# Replacements in a nanobody against a Meiothermus DUF86 domain-containing protein

The target is a DUF86 domain-containing protein from Meiothermus.

Target sequence: MRHPTPPNPHLQKRVYLEQMQEAARRVLRYTAGMKLADFAADLRTQDAVRHNLHRLGTMAAAMHPSLREELPELDWRSILDLPDLVSHLHFGIQDEILWDLIRRTLPYWLVVLEEALEQSV

Starting nanobody, numbered sequentially along the chain: QWQLVESGGGLVQAGGSLRLSCTASGFTVSSAFMGWYRQTAGNEREWVAFIISERLLFYADSVKGRFTISRDNAKNTVYLQMNSLKPEDTAVYYCAAQLLRSRGEVHWGQGTPVTVSS

Predicted starting complex, target first:
Amino acid sequence: MRHPTPPNPHLQKRVYLEQMQEAARRVLRYTAGMKLADFAADLRTQDAVRHNLHRLGTMAAAMHPSLREELPELDWRSILDLPDLVSHLHFGIQDEILWDLIRRTLPYWLVVLEEALEQSV
Amino acid sequence: QWQLVESGGGLVQAGGSLRLSCTASGFTVSSAFMGWYRQTAGNEREWVAFIISERLLFYADSVKGRFTISRDNAKNTVYLQMNSLKPEDTAVYYCAAQLLRSRGEVHWGQGTPVTVSS
Repeated sequence: MRHPTPPNPHLQKRVYLEQMQEAARRVLRYTAGMKLADFAADLRTQDAVRHNLHRLGTMAAAMHPSLREELPELDWRSILDLPDLVSHLHFGIQDEILWDLIRRTLPYWLVVLEEALEQSV
Repeated sequence: QWQLVESGGGLVQAGGSLRLSCTASGFTVSSAFMGWYRQTAGNEREWVAFIISERLLFYADSVKGRFTISRDNAKNTVYLQMNSLKPEDTAVYYCAAQLLRSRGEVHWGQGTPVTVSS
């Protein structure tokens, strides 16, 4: 007869990091081969991008702060702001901001996430 | 009660530089999305630069490489360093804030005029 093993805290961290990685991978996959004009004209892709950026931020927020501190290479402050950015930005530039994030920033975050997940045992 | 106060505008020759400042009171700039807009006579406001965090800085294509947005949390101030100014940059420049706790309301400063002479 076996007792259920309590969840491994390291495994819980891994689950959140995997969800963040998948969200980032989806955004890059959905926008592959596009230019800004293609993205700006594609409301379906914009909605899917906003959803996954929101998910990236909410998964980061669900992690205990001490687990985030174990990966200081990741820009947690920016990631934690994503849900508010994609939901409430009123400056009239949301597709340009999202596009710059996708092209200049998100690939770097994904590399950091992938390295962290490869190091996790 | 919150307030945004811009300063640093003025008259400058083409090719010159200006540094605009926006000092906030009533809230912390690090807990808001901060940006700069500009407006020419008879036209709508256009965005210029936007700061989410120290690593998430955004610029309109017309100012990339010439303008730099930054913030100083200790002074509760956001800056716009404007270099290589052109007559086309002539406008009233507005600081804007979107507080994270508000329902998406954008708060504006009074504006600071910038004139770039040829």

All structures and binding effects here are computed predictions, not experimental measurements.

## p.Leu99Arg/p.Val106Ile

With p.Leu99Arg/p.Val106Ile, both in CDR3, the complex is predicted to be tighter than with the starting nanobody. The starting design cannot be placed reliably on the target, whereas this mutant can. Ile106 rests against target Phe91, and Arg99 has no consistent partner. It is tempting to credit the residue that makes contact, but the replacements arrive together and their effects cannot be separated. This mutant becomes the working design.

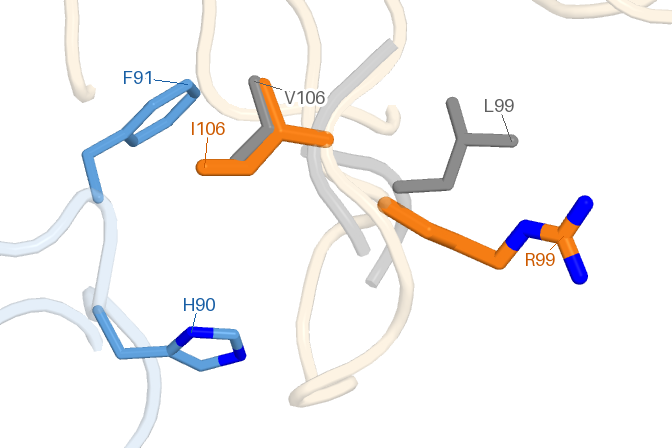
p.Leu99Arg/p.Val106Ile near target His90 and Phe91, with the old binder laid onto the new pose; old side chains are gray, new ones orange and target residues blue. Each close-up shows one of several predicted models, with close polar atoms joined by dashes; the text goes by what most predictions agree on, which may be fewer bonds.

## p.Leu100Lys

The predicted binding outlook for p.Leu100Lys is positive. Leucine at this CDR3 position has no lasting contact, while lysine lies against target Asp81 and forms a salt bridge with it. Elsewhere, binder Leu56 picks up target Thr105, and binder Phe33 loses target His88. The likely source of the gain is a flexible, positive side chain reaching a carboxylate that leucine cannot pair with. Lys100 is kept.

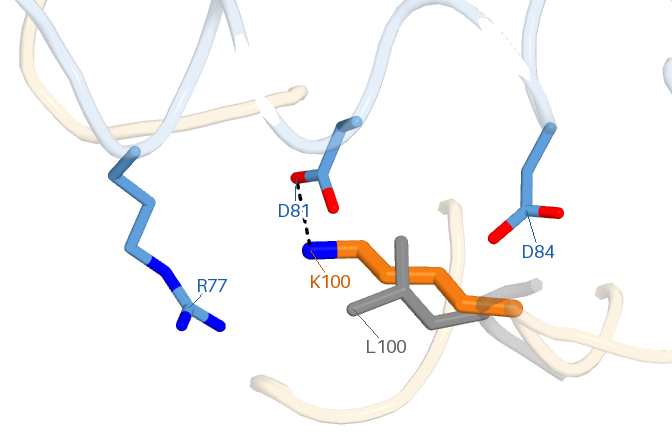
p.Leu100Lys with target Arg77, Asp81 and Asp84, the old binder laid onto the new pose.

## p.Leu56Tyr/p.Ala96Ser

Carrying p.Leu56Tyr/p.Ala96Ser, the binder is expected to bind far worse than the working design. Beforehand, Leu56 in CDR2 nestles among target Ser78, Leu101 and Thr105, and Ala96 in CDR3 meets target Phe91. The mutant has no dependable placement. Tyrosine may be too bulky for the first site, or serine too polar beside the phenyl ring, or both. Neither is kept.

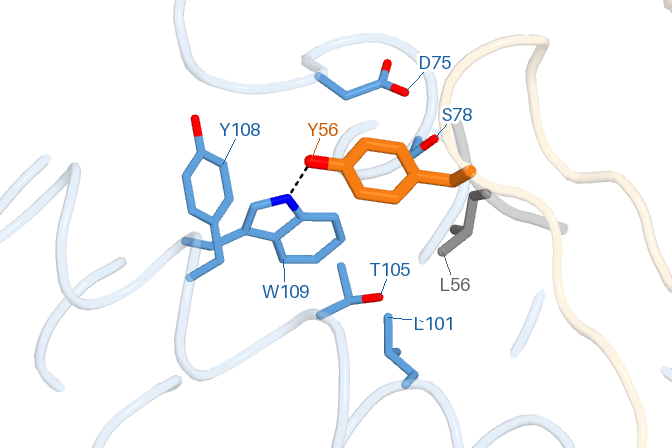
p.Leu56Tyr among target Asp75, Ser78, Leu101, Thr105, Tyr108 and Trp109.

## p.Arg103Asn

The modelled interaction is essentially unaffected by p.Arg103Asn. Asparagine preserves this CDR3 position's contact with target His88 and adds a hydrogen bond to target His90, while binder Lys64 loses its salt bridge to target Asp100. These changes may offset each other, so a new hydrogen bond is not enough to call a design improved. Arg103 stays.

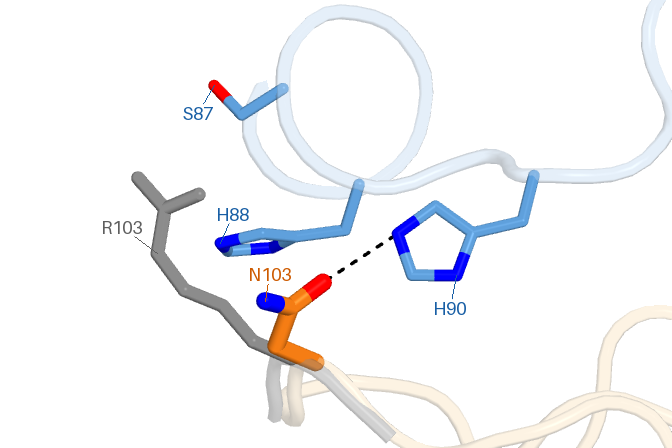
p.Arg103Asn beside target Ser87, His88 and His90.

## p.Phe58Gly/p.Gln98Leu

The computed effect of p.Phe58Gly/p.Gln98Leu is a large drop in target engagement. In the working design, Phe58 in CDR2 lies across target Ile97 and Asp100. Gln98 in CDR3 fits against target Leu89, His90 and Phe91 and hydrogen bonds to the backbone of His88 and His90. Glycine removes the ring, and leucine lacks the amide needed for those bonds. Either loss could explain why no convincing pose remains, and the pair is discarded.

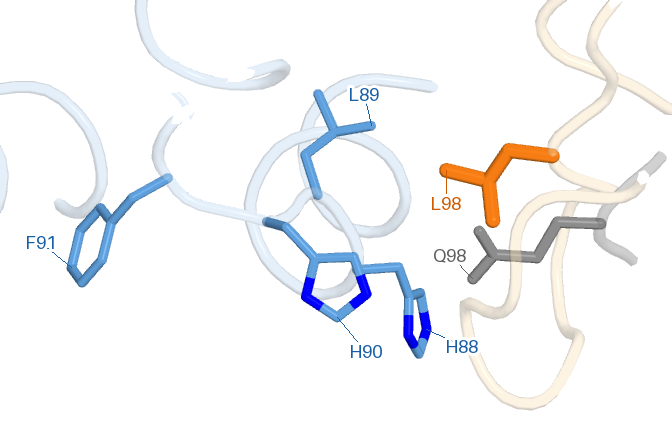
p.Gln98Leu at target His88, Leu89, His90 and Phe91.

## p.Arg55Leu/p.Leu57Lys

The complex bearing p.Arg55Leu/p.Leu57Lys, both in CDR2, is predicted to be about as tight as before. Leu55 still touches target Asp75 but cannot form arginine's salt bridge. Position 57 trades a glancing contact with target Asp100 for a backbone hydrogen bond to target Arg104. Either the salt bridge contributes little or the new bond compensates for it. The working design is unchanged.

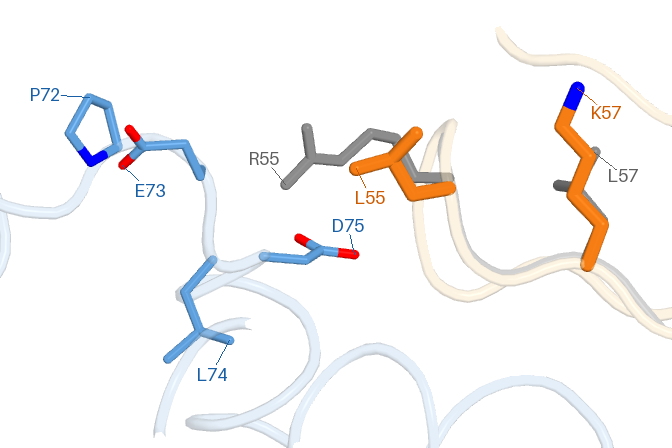
p.Arg55Leu/p.Leu57Lys with target Pro72, Glu73, Leu74 and Asp75.

## p.Ser102Gly

For p.Ser102Gly, the computed binding outlook is neutral. Serine in this CDR3 position only grazes target His88, and glycine grazes target Asp84 and His88. The position appears to sit at the rim, where a hydroxyl has little to do. Ser102 is retained.

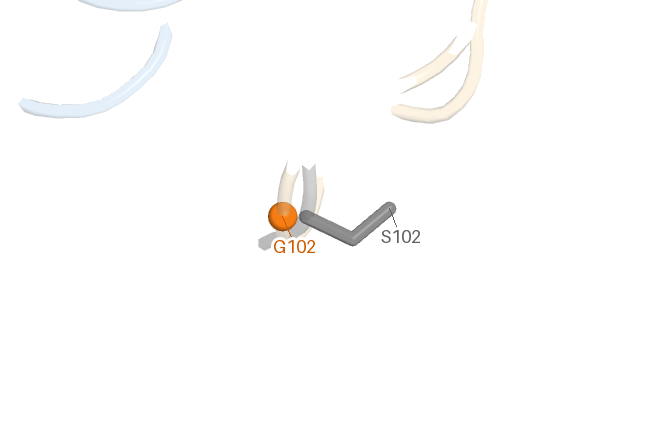
p.Ser102Gly, with no target residue near enough to draw.

## p.Arg55Ile/p.Leu56Ile

With p.Arg55Ile/p.Leu56Ile in CDR2, the binder is predicted to bind worse. Ile55 loses the salt bridge to target Asp75 and hardly reaches that residue. Ile56 keeps target Ser78 but exchanges Leu101 and Thr105 for Trp109. Binder Arg101 also gains target Asp84, while binder Phe50 loses target Ile93.

The same salt bridge disappears without a net penalty in p.Arg55Leu/p.Leu57Lys, so shape is a plausible culprit here: isoleucine branches closer to the backbone than leucine does. Neither replacement is isolated, and neither is kept.

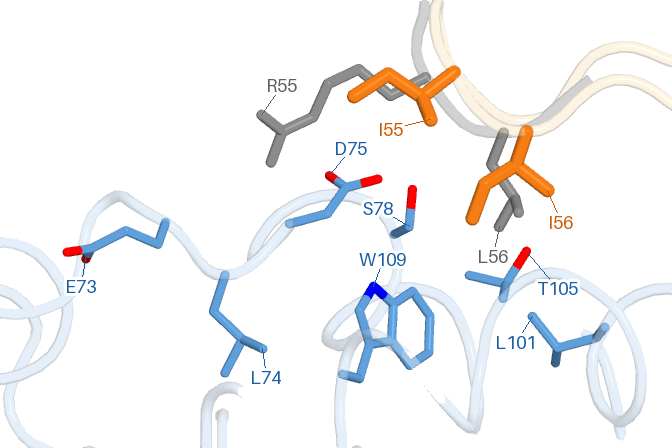
p.Arg55Ile/p.Leu56Ile with target residues including Asp75, Ser78, Leu101, Thr105 and Trp109.

## p.Leu57Val/p.Ile106Val

The predicted interaction benefits from p.Leu57Val/p.Ile106Val. In CDR2, position 57 shifts its faint contact from target Asp100 to Arg104. In CDR3, the restored Val106 meets target His90 and Phe91 just as isoleucine does, so the larger residue seems unnecessary in this background. Binder Arg101 gains target Asp84, while binder Phe50 loses target Ile93 and binder Lys64 loses its salt bridge to target Asp100. These contacts do not clearly explain the gain. Both replacements enter the working design.

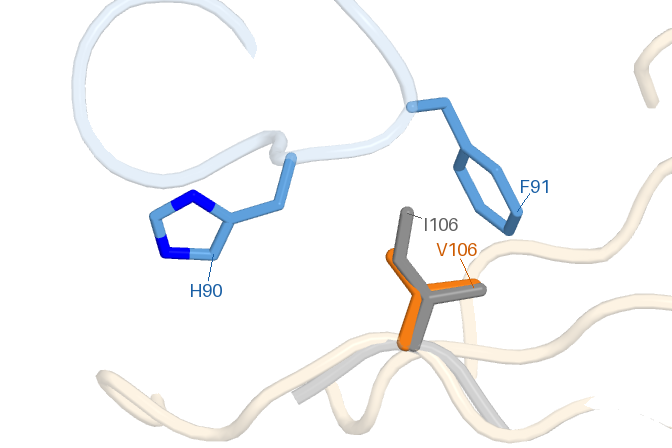
p.Ile106Val next to target His90 and Phe91.

## p.Phe33Gly/p.Gln98Arg

Modelled target engagement falls sharply with p.Phe33Gly/p.Gln98Arg. Phe33 in CDR1 normally covers target Asp84, Leu85 and Leu89, while Gln98 hydrogen bonds to the target backbone at His88 and His90. The mutant cannot be positioned with confidence. Glycine probably leaves a hydrophobic patch uncovered, and arginine may be too long to reproduce glutamine's bonds. Gln98 again changes alongside an aromatic residue, so its own share is unknown. Both replacements are dropped.

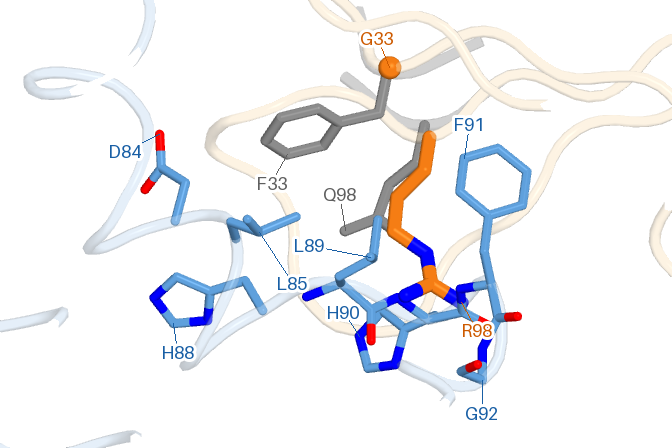
p.Phe33Gly/p.Gln98Arg laid onto the earlier design's pose, with target Asp84, Leu85 and His88 through Gly92.

## p.Ile52Val

The complex with p.Ile52Val is expected to be tighter than with the working design. Isoleucine in this CDR2 position contacts target Leu85; valine keeps Leu85 and adds Asp81. Binder Phe50 also recovers target Ile93. That a smaller side chain reaches more of the target suggests that trimming it lets CDR2 settle more snugly against the helix. Val52 is carried forward.

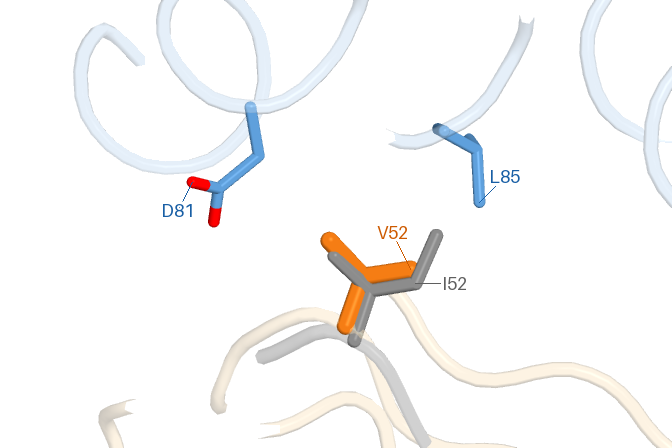
p.Ile52Val beside target Asp81 and Leu85.

## p.Phe58Glu

The predicted outlook for p.Phe58Glu is strongly negative. Phe58 now spans target Ile97, Asp100 and Leu101, and with glutamate there the binder has no trustworthy pose. This single replacement shows that the position matters in its own right. Glutamate probably costs twice, by removing hydrophobic surface and by bringing negative charge near target Asp100. Phe58 stays.

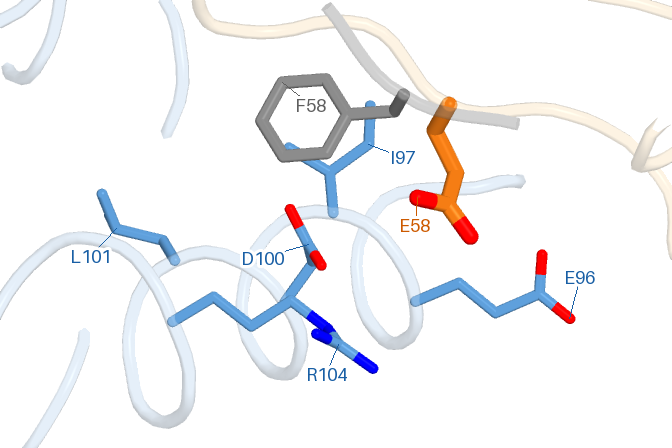
p.Phe58Glu with target Glu96, Ile97, Asp100, Leu101 and Arg104.

## p.Ser53Met/p.Leu56Ile

Carrying p.Ser53Met/p.Leu56Ile in CDR2, the binder is computed to bind far worse. Methionine touches target Ser78 but gives up serine's hydrogen bond to it. Ile56 once more keeps target Ser78 and swaps Leu101 and Thr105 for Trp109. The lost bond, methionine's bulk and the shifted packing could all contribute. Ile56 is suspect because it recurs in a poorer design, though neither mutant tests it alone. The pair is set aside.

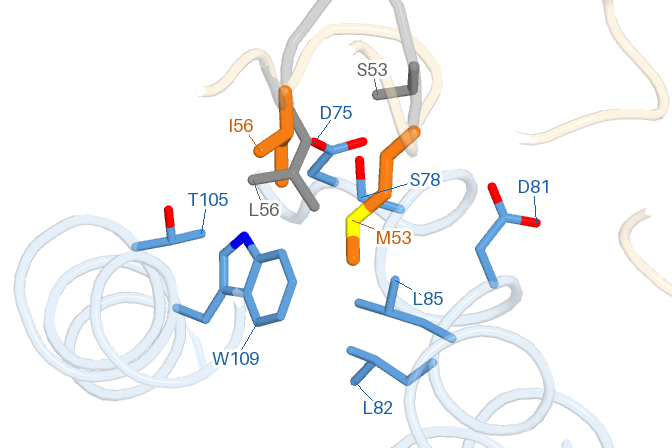
p.Ser53Met/p.Leu56Ile with target residues including Ser78, Asp81, Thr105 and Trp109.

## p.Arg103His

The interaction with the p.Arg103His variant is predicted to be largely unchanged. Arginine at this stage only brushes target His88 and His90, while histidine sits more firmly against His88. Together with the asparagine result, this suggests a tolerant CDR3 position where a positive charge is not essential. The working design keeps Arg103.

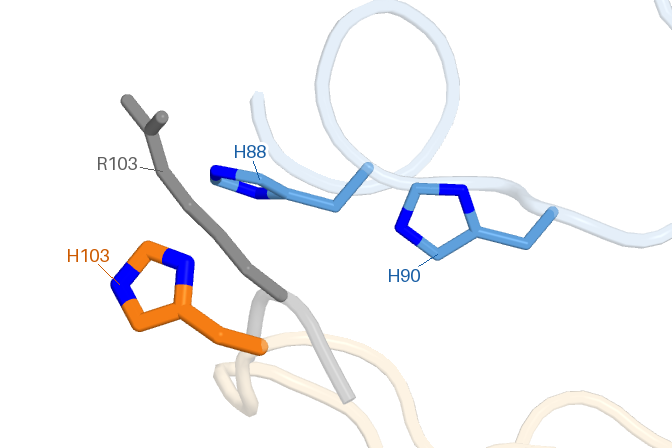
p.Arg103His near target His88 and His90.

## p.Ser102Tyr

With p.Ser102Tyr, computed engagement is comparable to that of the working design. Serine's slight contact with target His88 disappears, and tyrosine finds no stable partner. Since both glycine and a large aromatic are tolerated, this CDR3 side chain probably faces mostly solvent. The replacement is not adopted.

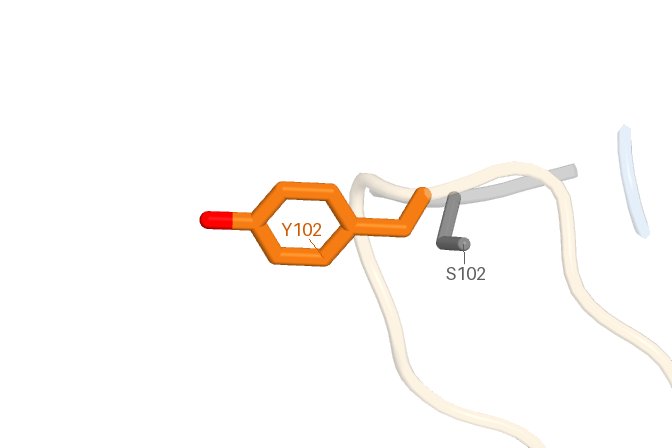
p.Ser102Tyr, with no target residue within drawing range.

## p.Gly35His

The complex bearing p.Gly35His is predicted to be looser. Gly35 in CDR1 lies just within reach of target Phe91, while histidine makes no persistent contact. Around it, binder Phe33 loses target Leu89, binder Phe50 loses target Phe91, and binder Tyr37 loses its hydrogen bond to the Phe91 backbone. Binder Val52 does gain target Ser78. The polar ring seems to disturb its neighbors while offering nothing itself, and Gly35 stays.

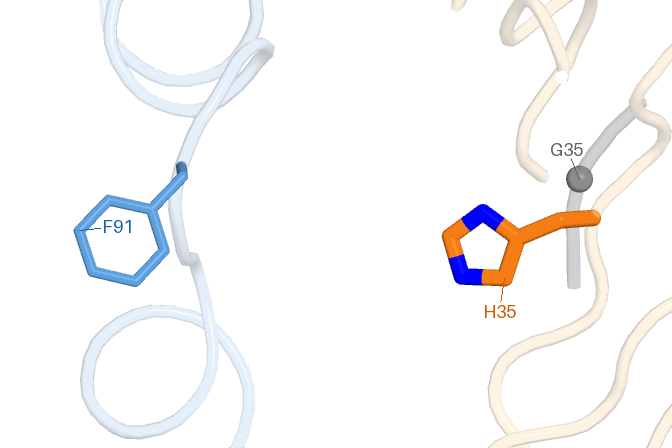
p.Gly35His with target Phe91.

## p.Gly35Phe

The modelled binding outlook for p.Gly35Phe is neutral. Binder Tyr37 again loses its hydrogen bond, and binder Phe50 loses target Phe91 and Ile93. Unlike histidine, however, phenylalanine reaches target Leu89 and Ile93, and binder Trp47 gains target Ile97. Size alone therefore cannot explain the histidine result; a hydrophobic ring apparently repays the disruption it causes. With no net gain, glycine is retained.

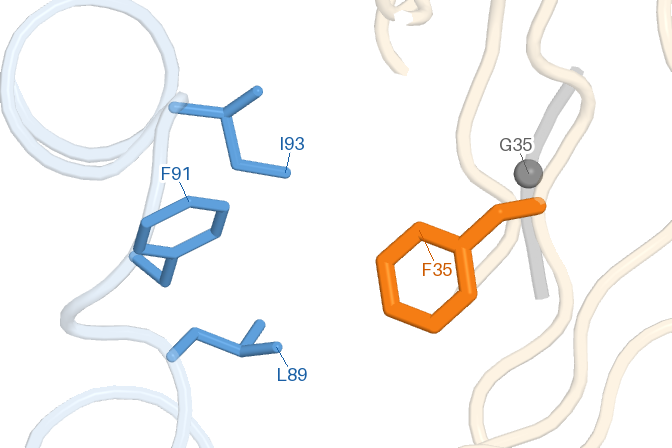
p.Gly35Phe among target Leu89, Phe91 and Ile93.

## p.Ser53Thr

Carrying p.Ser53Thr, the binder is predicted to bind better than the working design. Threonine preserves this CDR2 position's hydrogen bond to target Ser78 and adds close contact with target Arg77 and Ser78. Its extra methyl group probably fills a little space while the hydroxyl keeps its role, a combination methionine cannot offer. Thr53 is kept.

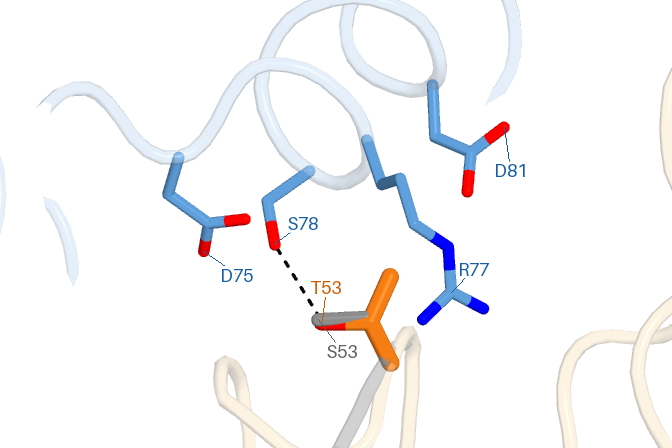
p.Ser53Thr with target Asp75, Arg77, Ser78 and Asp81.

## The resulting design and what the target wants

The best design overall carries p.Ile52Val/p.Ser53Thr/p.Leu57Val/p.Leu99Arg/p.Leu100Lys, with position 106 back at its original valine. It is predicted to bind far better than the starting nanobody, and its interface is modelled with confidence.

Final sequence: QWQLVESGGGLVQAGGSLRLSCTASGFTVSSAFMGWYRQTAGNEREWVAFIVTERLVFYADSVKGRFTISRDNAKNTVYLQMNSLKPEDTAVYYCAAQRKRSRGEVHWGQGTPVTVSS

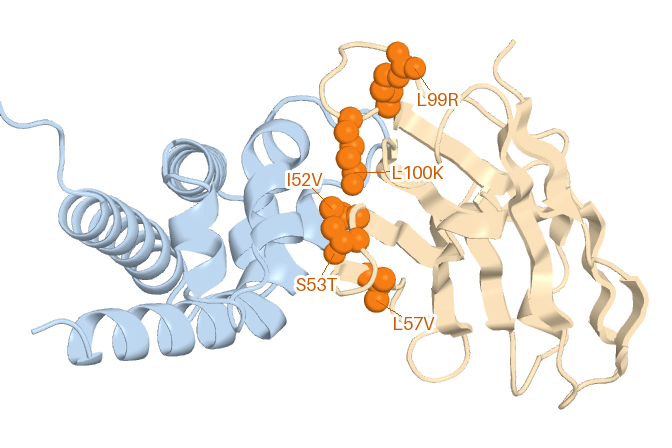
The whole final complex, with the target pale blue, the binder pale orange and side chains that differ from the start as orange spheres.

The predictions favor an aromatic binder face over the target's hydrophobic helix and loop residues. Binder Phe33 and Phe50 cover target Leu85 and Leu89, with Phe50 extending to Phe91, Ile93 and Ile97. Binder Trp47 meets target Ile93 and Glu96, and binder Phe58 spans target Ile97, Asp100 and Leu101. Of these, only Phe58 is tested alone.

At the target's His88 to Phe91 loop, the favored arrangement combines hydrogen bonds to the backbone, from binder Tyr37 and Gln98, with small nonpolar side chains, binder Ala96 and Val106, against the Phe91 ring.

Along the target helix from Arg77 to Leu85, the predictions favor compact side chains and complementary charge. On the binder, that means valine at 52, a small hydroxyl-bearing threonine at 53 for target Ser78, and lysine at 100 for target Asp81. Binder Glu54 also pairs with target Arg77, and leucine remains the best-supported choice at 56.

The predictions argue against glutamate at binder position 58 and histidine at 35. Paired replacements also caution, less specifically, against stripping the rings from 33 or 58, replacing Gln98, or using methionine at 53, isoleucine at 55, tyrosine or isoleucine at 56, or serine at 96. Binder positions 102 and 103 tolerate every replacement tried but offer no predicted gain.